User: The target is an IclR-ED domain-containing protein from Bosea sp. Tri-44.

Target sequence: MPAIAPLMRQEATRRRVNVGLAAADGDMMVYLESFRYSPRSSFRTVVSGQRVPIELTSLGRAYLRALPQQEQIRELHVIAERRSRAWPQLEADIRASFTELETDGFCIVRWQPGVAAVAASILLPGLAPHALNMSIASSEPLPALRRTLGPWLLDLRRRCLADLEASLLPEN

Starting nanobody, numbered sequentially: QVQLVESGGGLVQPRGSLRLSCAASGFTSSIFFTSWYRQAPGKEREMVSTIDSDNGSTNYSDSVKGRFTISRDNAKNTVYLHMNSLKPEDTAVYYCNATTRYGNPWGQGTQVTVSS

All structures and binding effects here are computed estimates, untested by experiment.

Is the N97W/T99A mutant a poorer binder than the starting design?

Reply: Yes, it is predicted to be poorer. In CDR3, N97 rests against target P113 and T99 against target W111. Tryptophan may crowd the first contact while alanine shrinks the second, though the mutant has no reliable pose to confirm this.

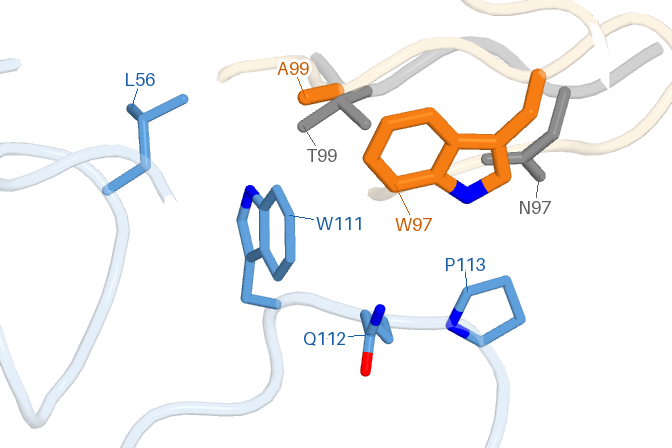
N97W/T99A near target W111 and P113, with old side chains gray, new ones orange and target residues blue. Only one of the repeated predictions is pictured each time, with dashes for its possible hydrogen bonds; only those that persist from model to model count as bonds in the text.

User: Say we make S29R/F32S/D54N/R101S. Gain, loss or no real change?

Reply: A predicted loss, with no clear binding mode. F32 in CDR1 packs against target L56, R83 and A86, which serine can hardly cover. D54N in CDR2 and R101S in CDR3 remove charges that pair with target R83/R85 and D93, respectively. S29R also puts a positive charge near target R85.

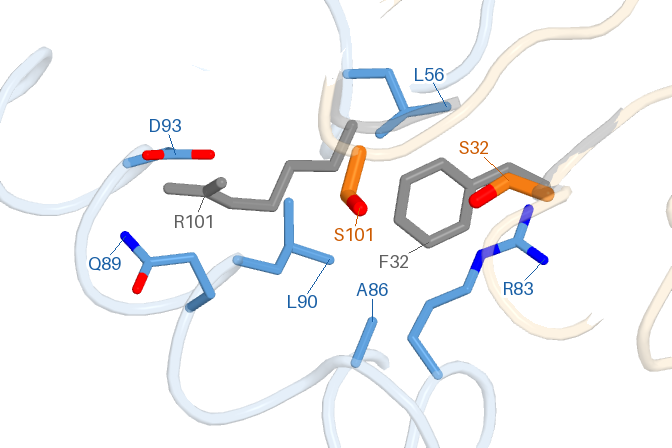
R101S and F32S overlaid on the earlier pose, near target L56, R83, Q89 and D93.

User: Does the nanobody bind worse after S29Y/F33Q?

Reply: Yes, it is expected to, and its placement becomes uncertain. In CDR1, S29 makes a backbone hydrogen bond with target R85, and F33 covers target P53 and L56. Polar glutamine probably suits that nonpolar patch poorly, although the bulky tyrosine could also contribute.

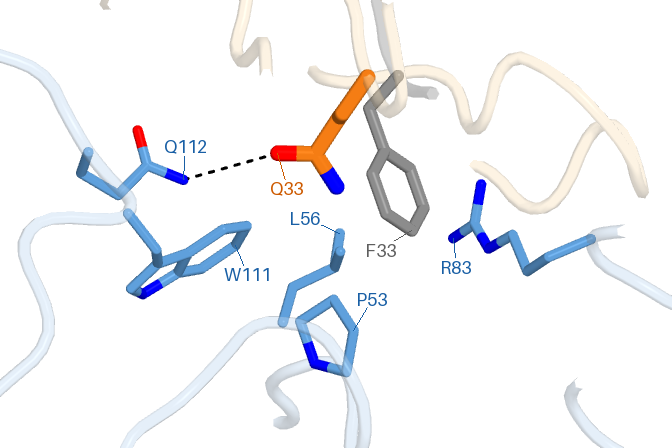
F33Q beside target P53, L56 and W111.

User: Is F32G/N55D/T99S/R101L a poorer binder?

Reply: Yes, the modeled binding is poorer, with no dependable pose. Glycine removes the F32 ring, serine trims the side chain facing target W111, and leucine gives up the salt bridge to target D93. N55 in CDR2 only grazes target D27 and R82, so it has less to lose.

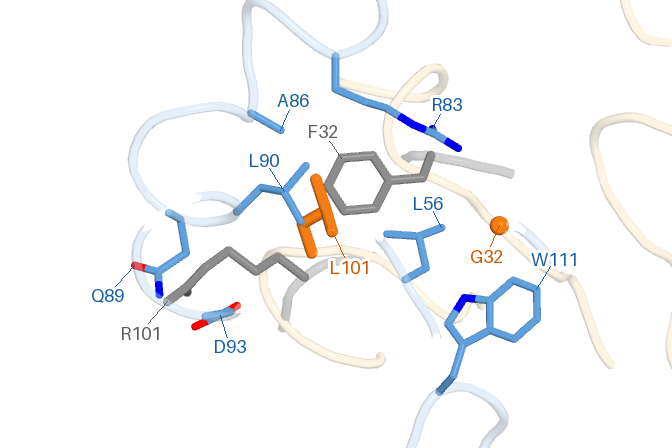
R101L and F32G near target L56, R83, L90 and D93.

User: Suppose we introduce F32Y/R101M. Gain, loss or neither?

Reply: A computed loss, again without a settled pose. Tyrosine keeps the ring but adds a hydroxyl that may fit badly near target L56. Methionine could still pack against target Q89 but cannot form a salt bridge with D93. Either could be responsible.

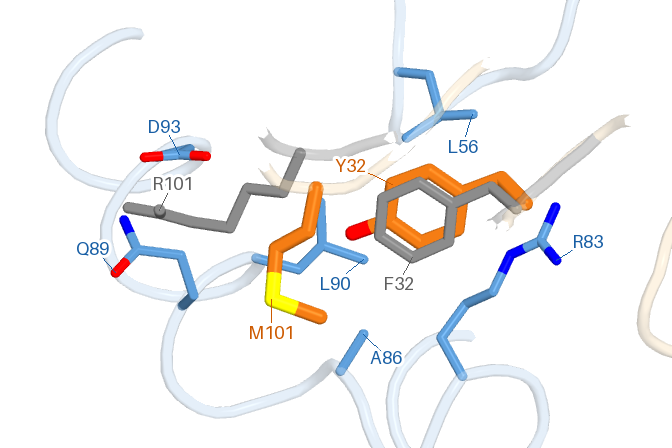
F32Y and R101M near target L56, A86, Q89 and D93.

User: Is binding worse after D52N/D54L?

Reply: Yes, it is predicted to be worse, and the arrangement is unresolved. Both CDR2 aspartates form salt bridges with target R83, and D54 also reaches R85. The replacements are neutral, which suggests that these arginines need acidic partners.

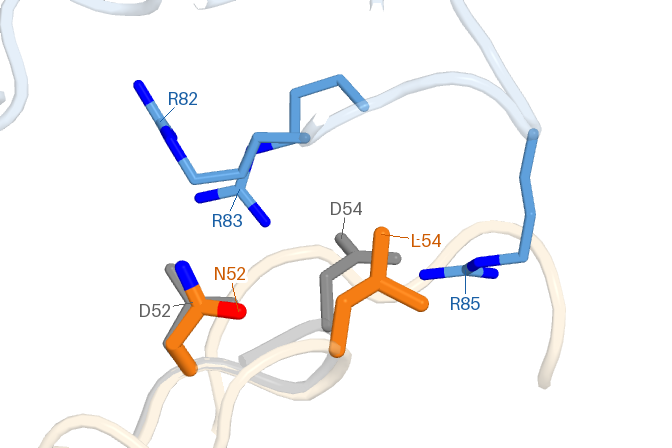
D54L and D52N overlaid on the earlier pose, near target R82, R83 and R85.

User: Would N55L/T99Q be a poorer binder?

Reply: Yes, by prediction, and it finds no convincing pose. Leucine makes a marginal position near target D27 and R82 hydrophobic. Glutamine replaces compact threonine against target W111 and may be too long there.

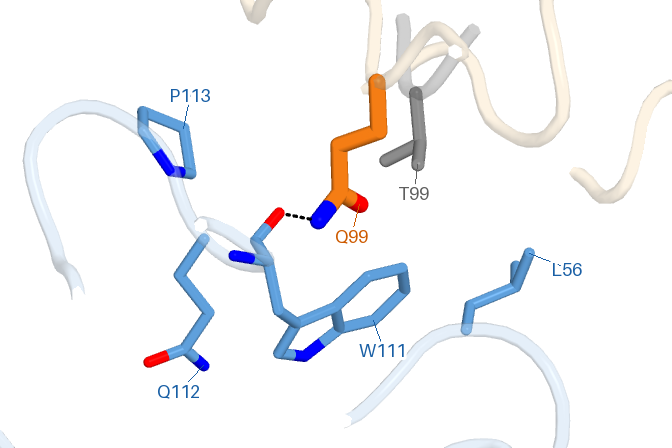
T99Q near target W111, Q112 and P113.

User: Say we try S29P/F32I/T99K/R101Y. Gain, loss or little change?

Reply: An expected loss, with the docking left uncertain. Proline could distort the CDR1 backbone near target R85, and isoleucine lacks the flat face of F32. Lysine brings charge beside target W111, while tyrosine removes the charge facing D93. The starting design remains the working design.

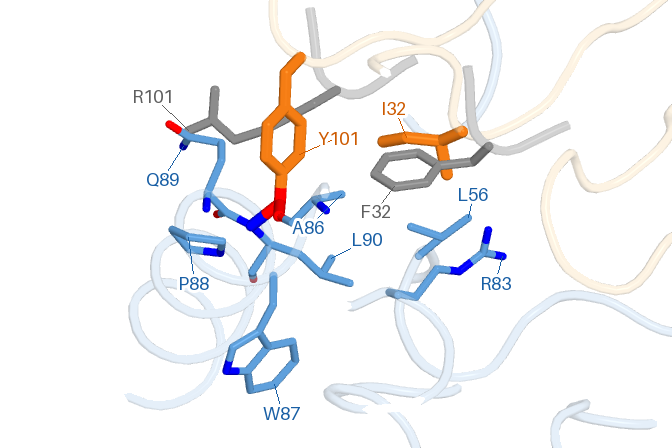
R101Y and F32I near target L56, R83, Q89 and L90.

User: Does S30M/R101L bind worse than the working design?

Reply: No, it is predicted to bind much better and becomes the working design. S30 in CDR1 only brushes target R85, whereas M30 packs against A86 and Q89. L101 gives up the salt bridge but keeps packing on target Q89 and D93 and adds L90. Binder F33 also reaches target W111, and binder D54 packs against R83.

Nonpolar contact along the target helix seems to outweigh both the lost charge pair and the lost hydrogen bonds from binder S29 to R85 and framework Y37 to Q112. R101L also appears in an earlier losing mutant, so its companions apparently matter.

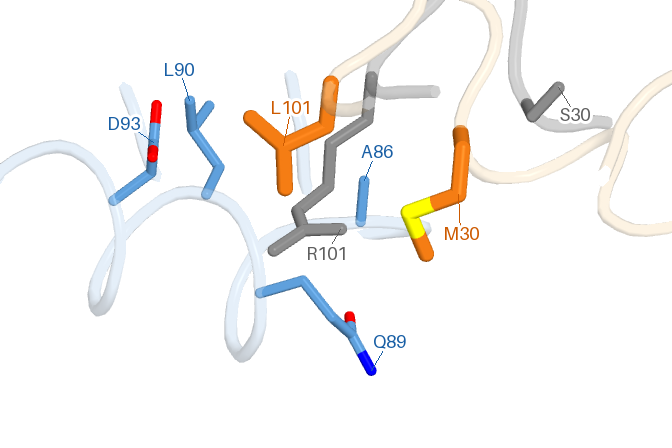
R101L and S30M beside target A86, Q89, L90 and D93.

User: Is S29D/F32R/F33Y/T99I a poorer binder than this working design?

Reply: Yes, far poorer in the predictions, with no trustworthy pose. F32 now also touches target L90, so arginine would put a charge among leucines and next to target R83. That is a plausible cause, but the aspartate near target R85, tyrosine near P53 and isoleucine near W111 cannot be judged separately.

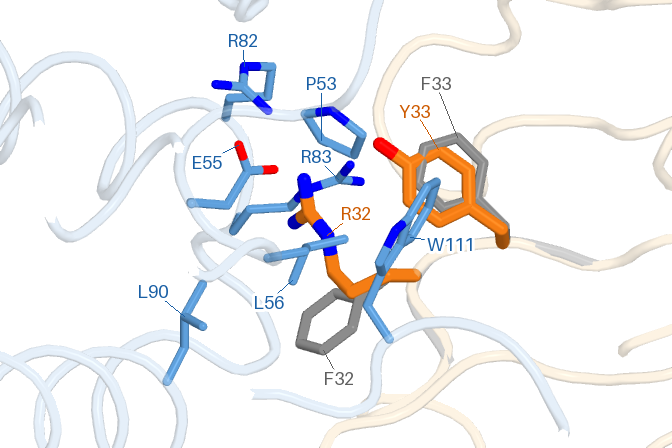
F32R and F33Y overlaid on the earlier pose, near target P53, L56, R83 and L90.

User: Suppose we make M30S/S53P. Gain, loss or neither?

Reply: A large predicted loss. Serine at 30 only skims target A86, losing methionine's packing there and on Q89, and binder L101 loses its contact with D93. Position 53 in CDR2 stays at the fringe of target R85. This supports a role for M30, though proline may also disturb its loop.

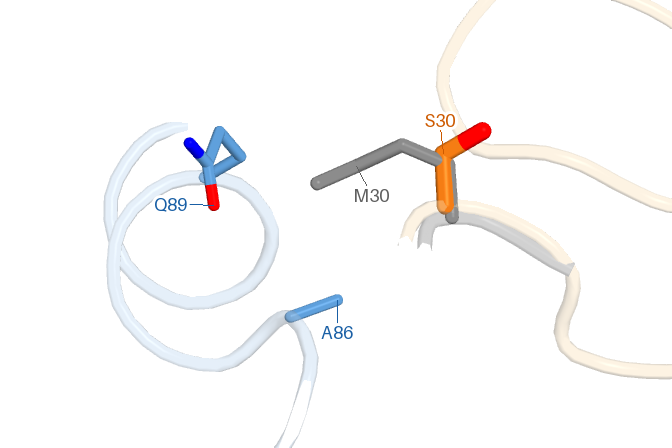
M30S beside target A86 and Q89.

User: Is the nanobody worse after F32Y/T99F?

Reply: Yes, it is expected to bind much worse, and no clear pose emerges. The added hydroxyl may be unwelcome between target L56 and L90, and phenylalanine may crowd target W111. Both mutants carrying F32Y lose, but neither isolates it.

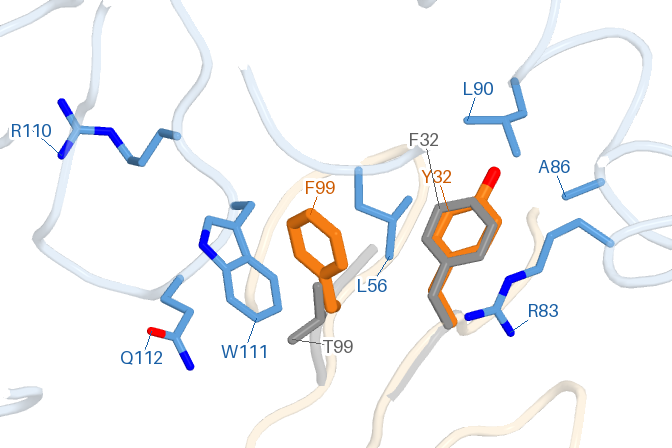
F32Y and T99F overlaid on the earlier pose, near target L56, L90 and W111.

User: Is T28I/S29D/F33Y/S53E a poorer binder?

Reply: No, it is predicted to be better and becomes the working design. CDR1 positions 28 and 29 go from grazing target R85 to engaging it, I28 through a backbone hydrogen bond and D29 through packing and a salt bridge. Y33 keeps the contacts with target P53, L56 and W111, while E53 stays peripheral to R85.

Closer pairing with that arginine is the likely benefit, though no mutation is tested alone. The earlier loss involving S29D/F33Y now points more toward F32R or T99I.

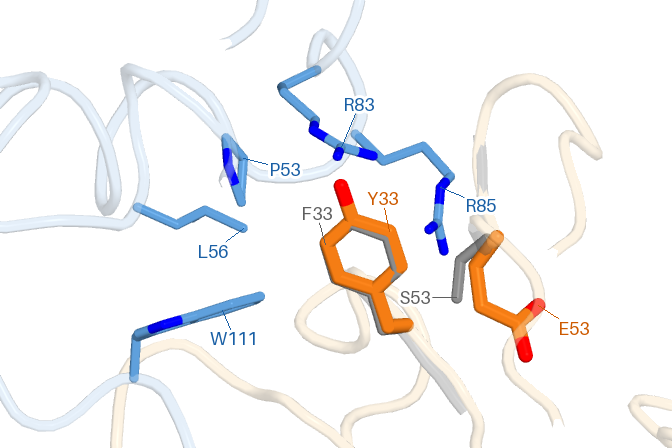
F33Y and S53E near target P53, L56, R85 and W111.

User: Say we introduce D29S/Y33R/T99I/Y102S. Gain, loss or no real change?

Reply: A large computed loss, without a credible pose. Serine at 29 cannot keep the salt bridge to target R85, and arginine at 33 puts charge on the nonpolar P53/L56/W111 patch. In CDR3, T99 and Y102 only lightly touch target W111 and Q89, so their part is harder to read.

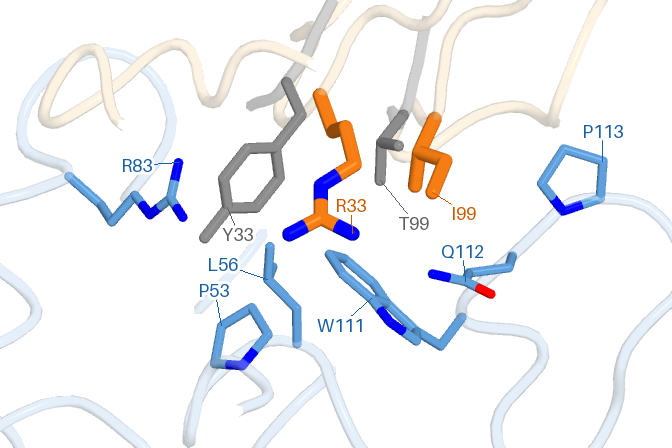
Y33R and T99I near target P53, L56 and W111.

User: Does D29Y/M30I/T99Y/N104W bind worse than the working design?

Reply: Yes, much worse according to the model. In CDR3, Y99 packs against target P53 and W111, and Y102 against Q89. W104 spreads across target R110 to P113 but lacks the hydrogen bond N104 makes to the W111 backbone.

In CDR1, Y29 loses the salt bridge and has no stable contact, while I30 touches target R85 and A86 but misses Q89. Binder I28, F32 and Y33 lose their contacts with target R85, L90 and W111, respectively. The added bulk apparently cannot compensate for a disrupted CDR1.

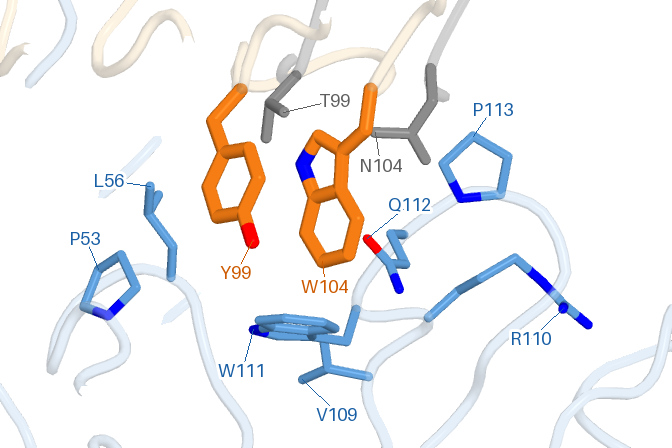
N104W and T99Y near target P53, R110, W111 and P113.

User: Which design is best overall, and what does this target want?

Reply: The best carries T28I/S29D/S30M/F33Y/S53E/R101L. It has a confidently modeled interface and is predicted to bind far better than the start.

Final sequence: QVQLVESGGGLVQPRGSLRLSCAASGFIDMIFYTSWYRQAPGKEREMVSTIDEDNGSTNYSDSVKGRFTISRDNAKNTVYLHMNSLKPEDTAVYYCNATTLYGNPWGQGTQVTVSS

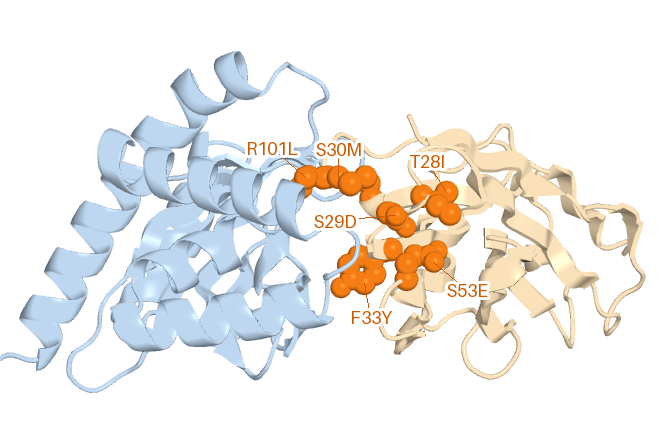
The final complex, with the target pale blue, the binder pale orange and side chains that differ from the start as orange spheres.

The predictions favor acidic residues at binder positions 29, 52 and 54 facing target R83 and R85, supported by backbone hydrogen bonds from I28 and I31 to R85. They favor phenylalanine at 32 against target L56 and L90, an aromatic ring at 33 over P53 and W111, and nonpolar M30 and L101 along the surface from A86 to D93. At the target's W111 to P113 loop, they favor keeping compact T99, hydrogen-bonding N104 and framework W106.

They argue against neutralizing the aspartates, putting small or charged residues at 32 or 33, and enlarging 97, 99 or 104. Every mutant combines mutations, so these preferences for individual positions remain inferences.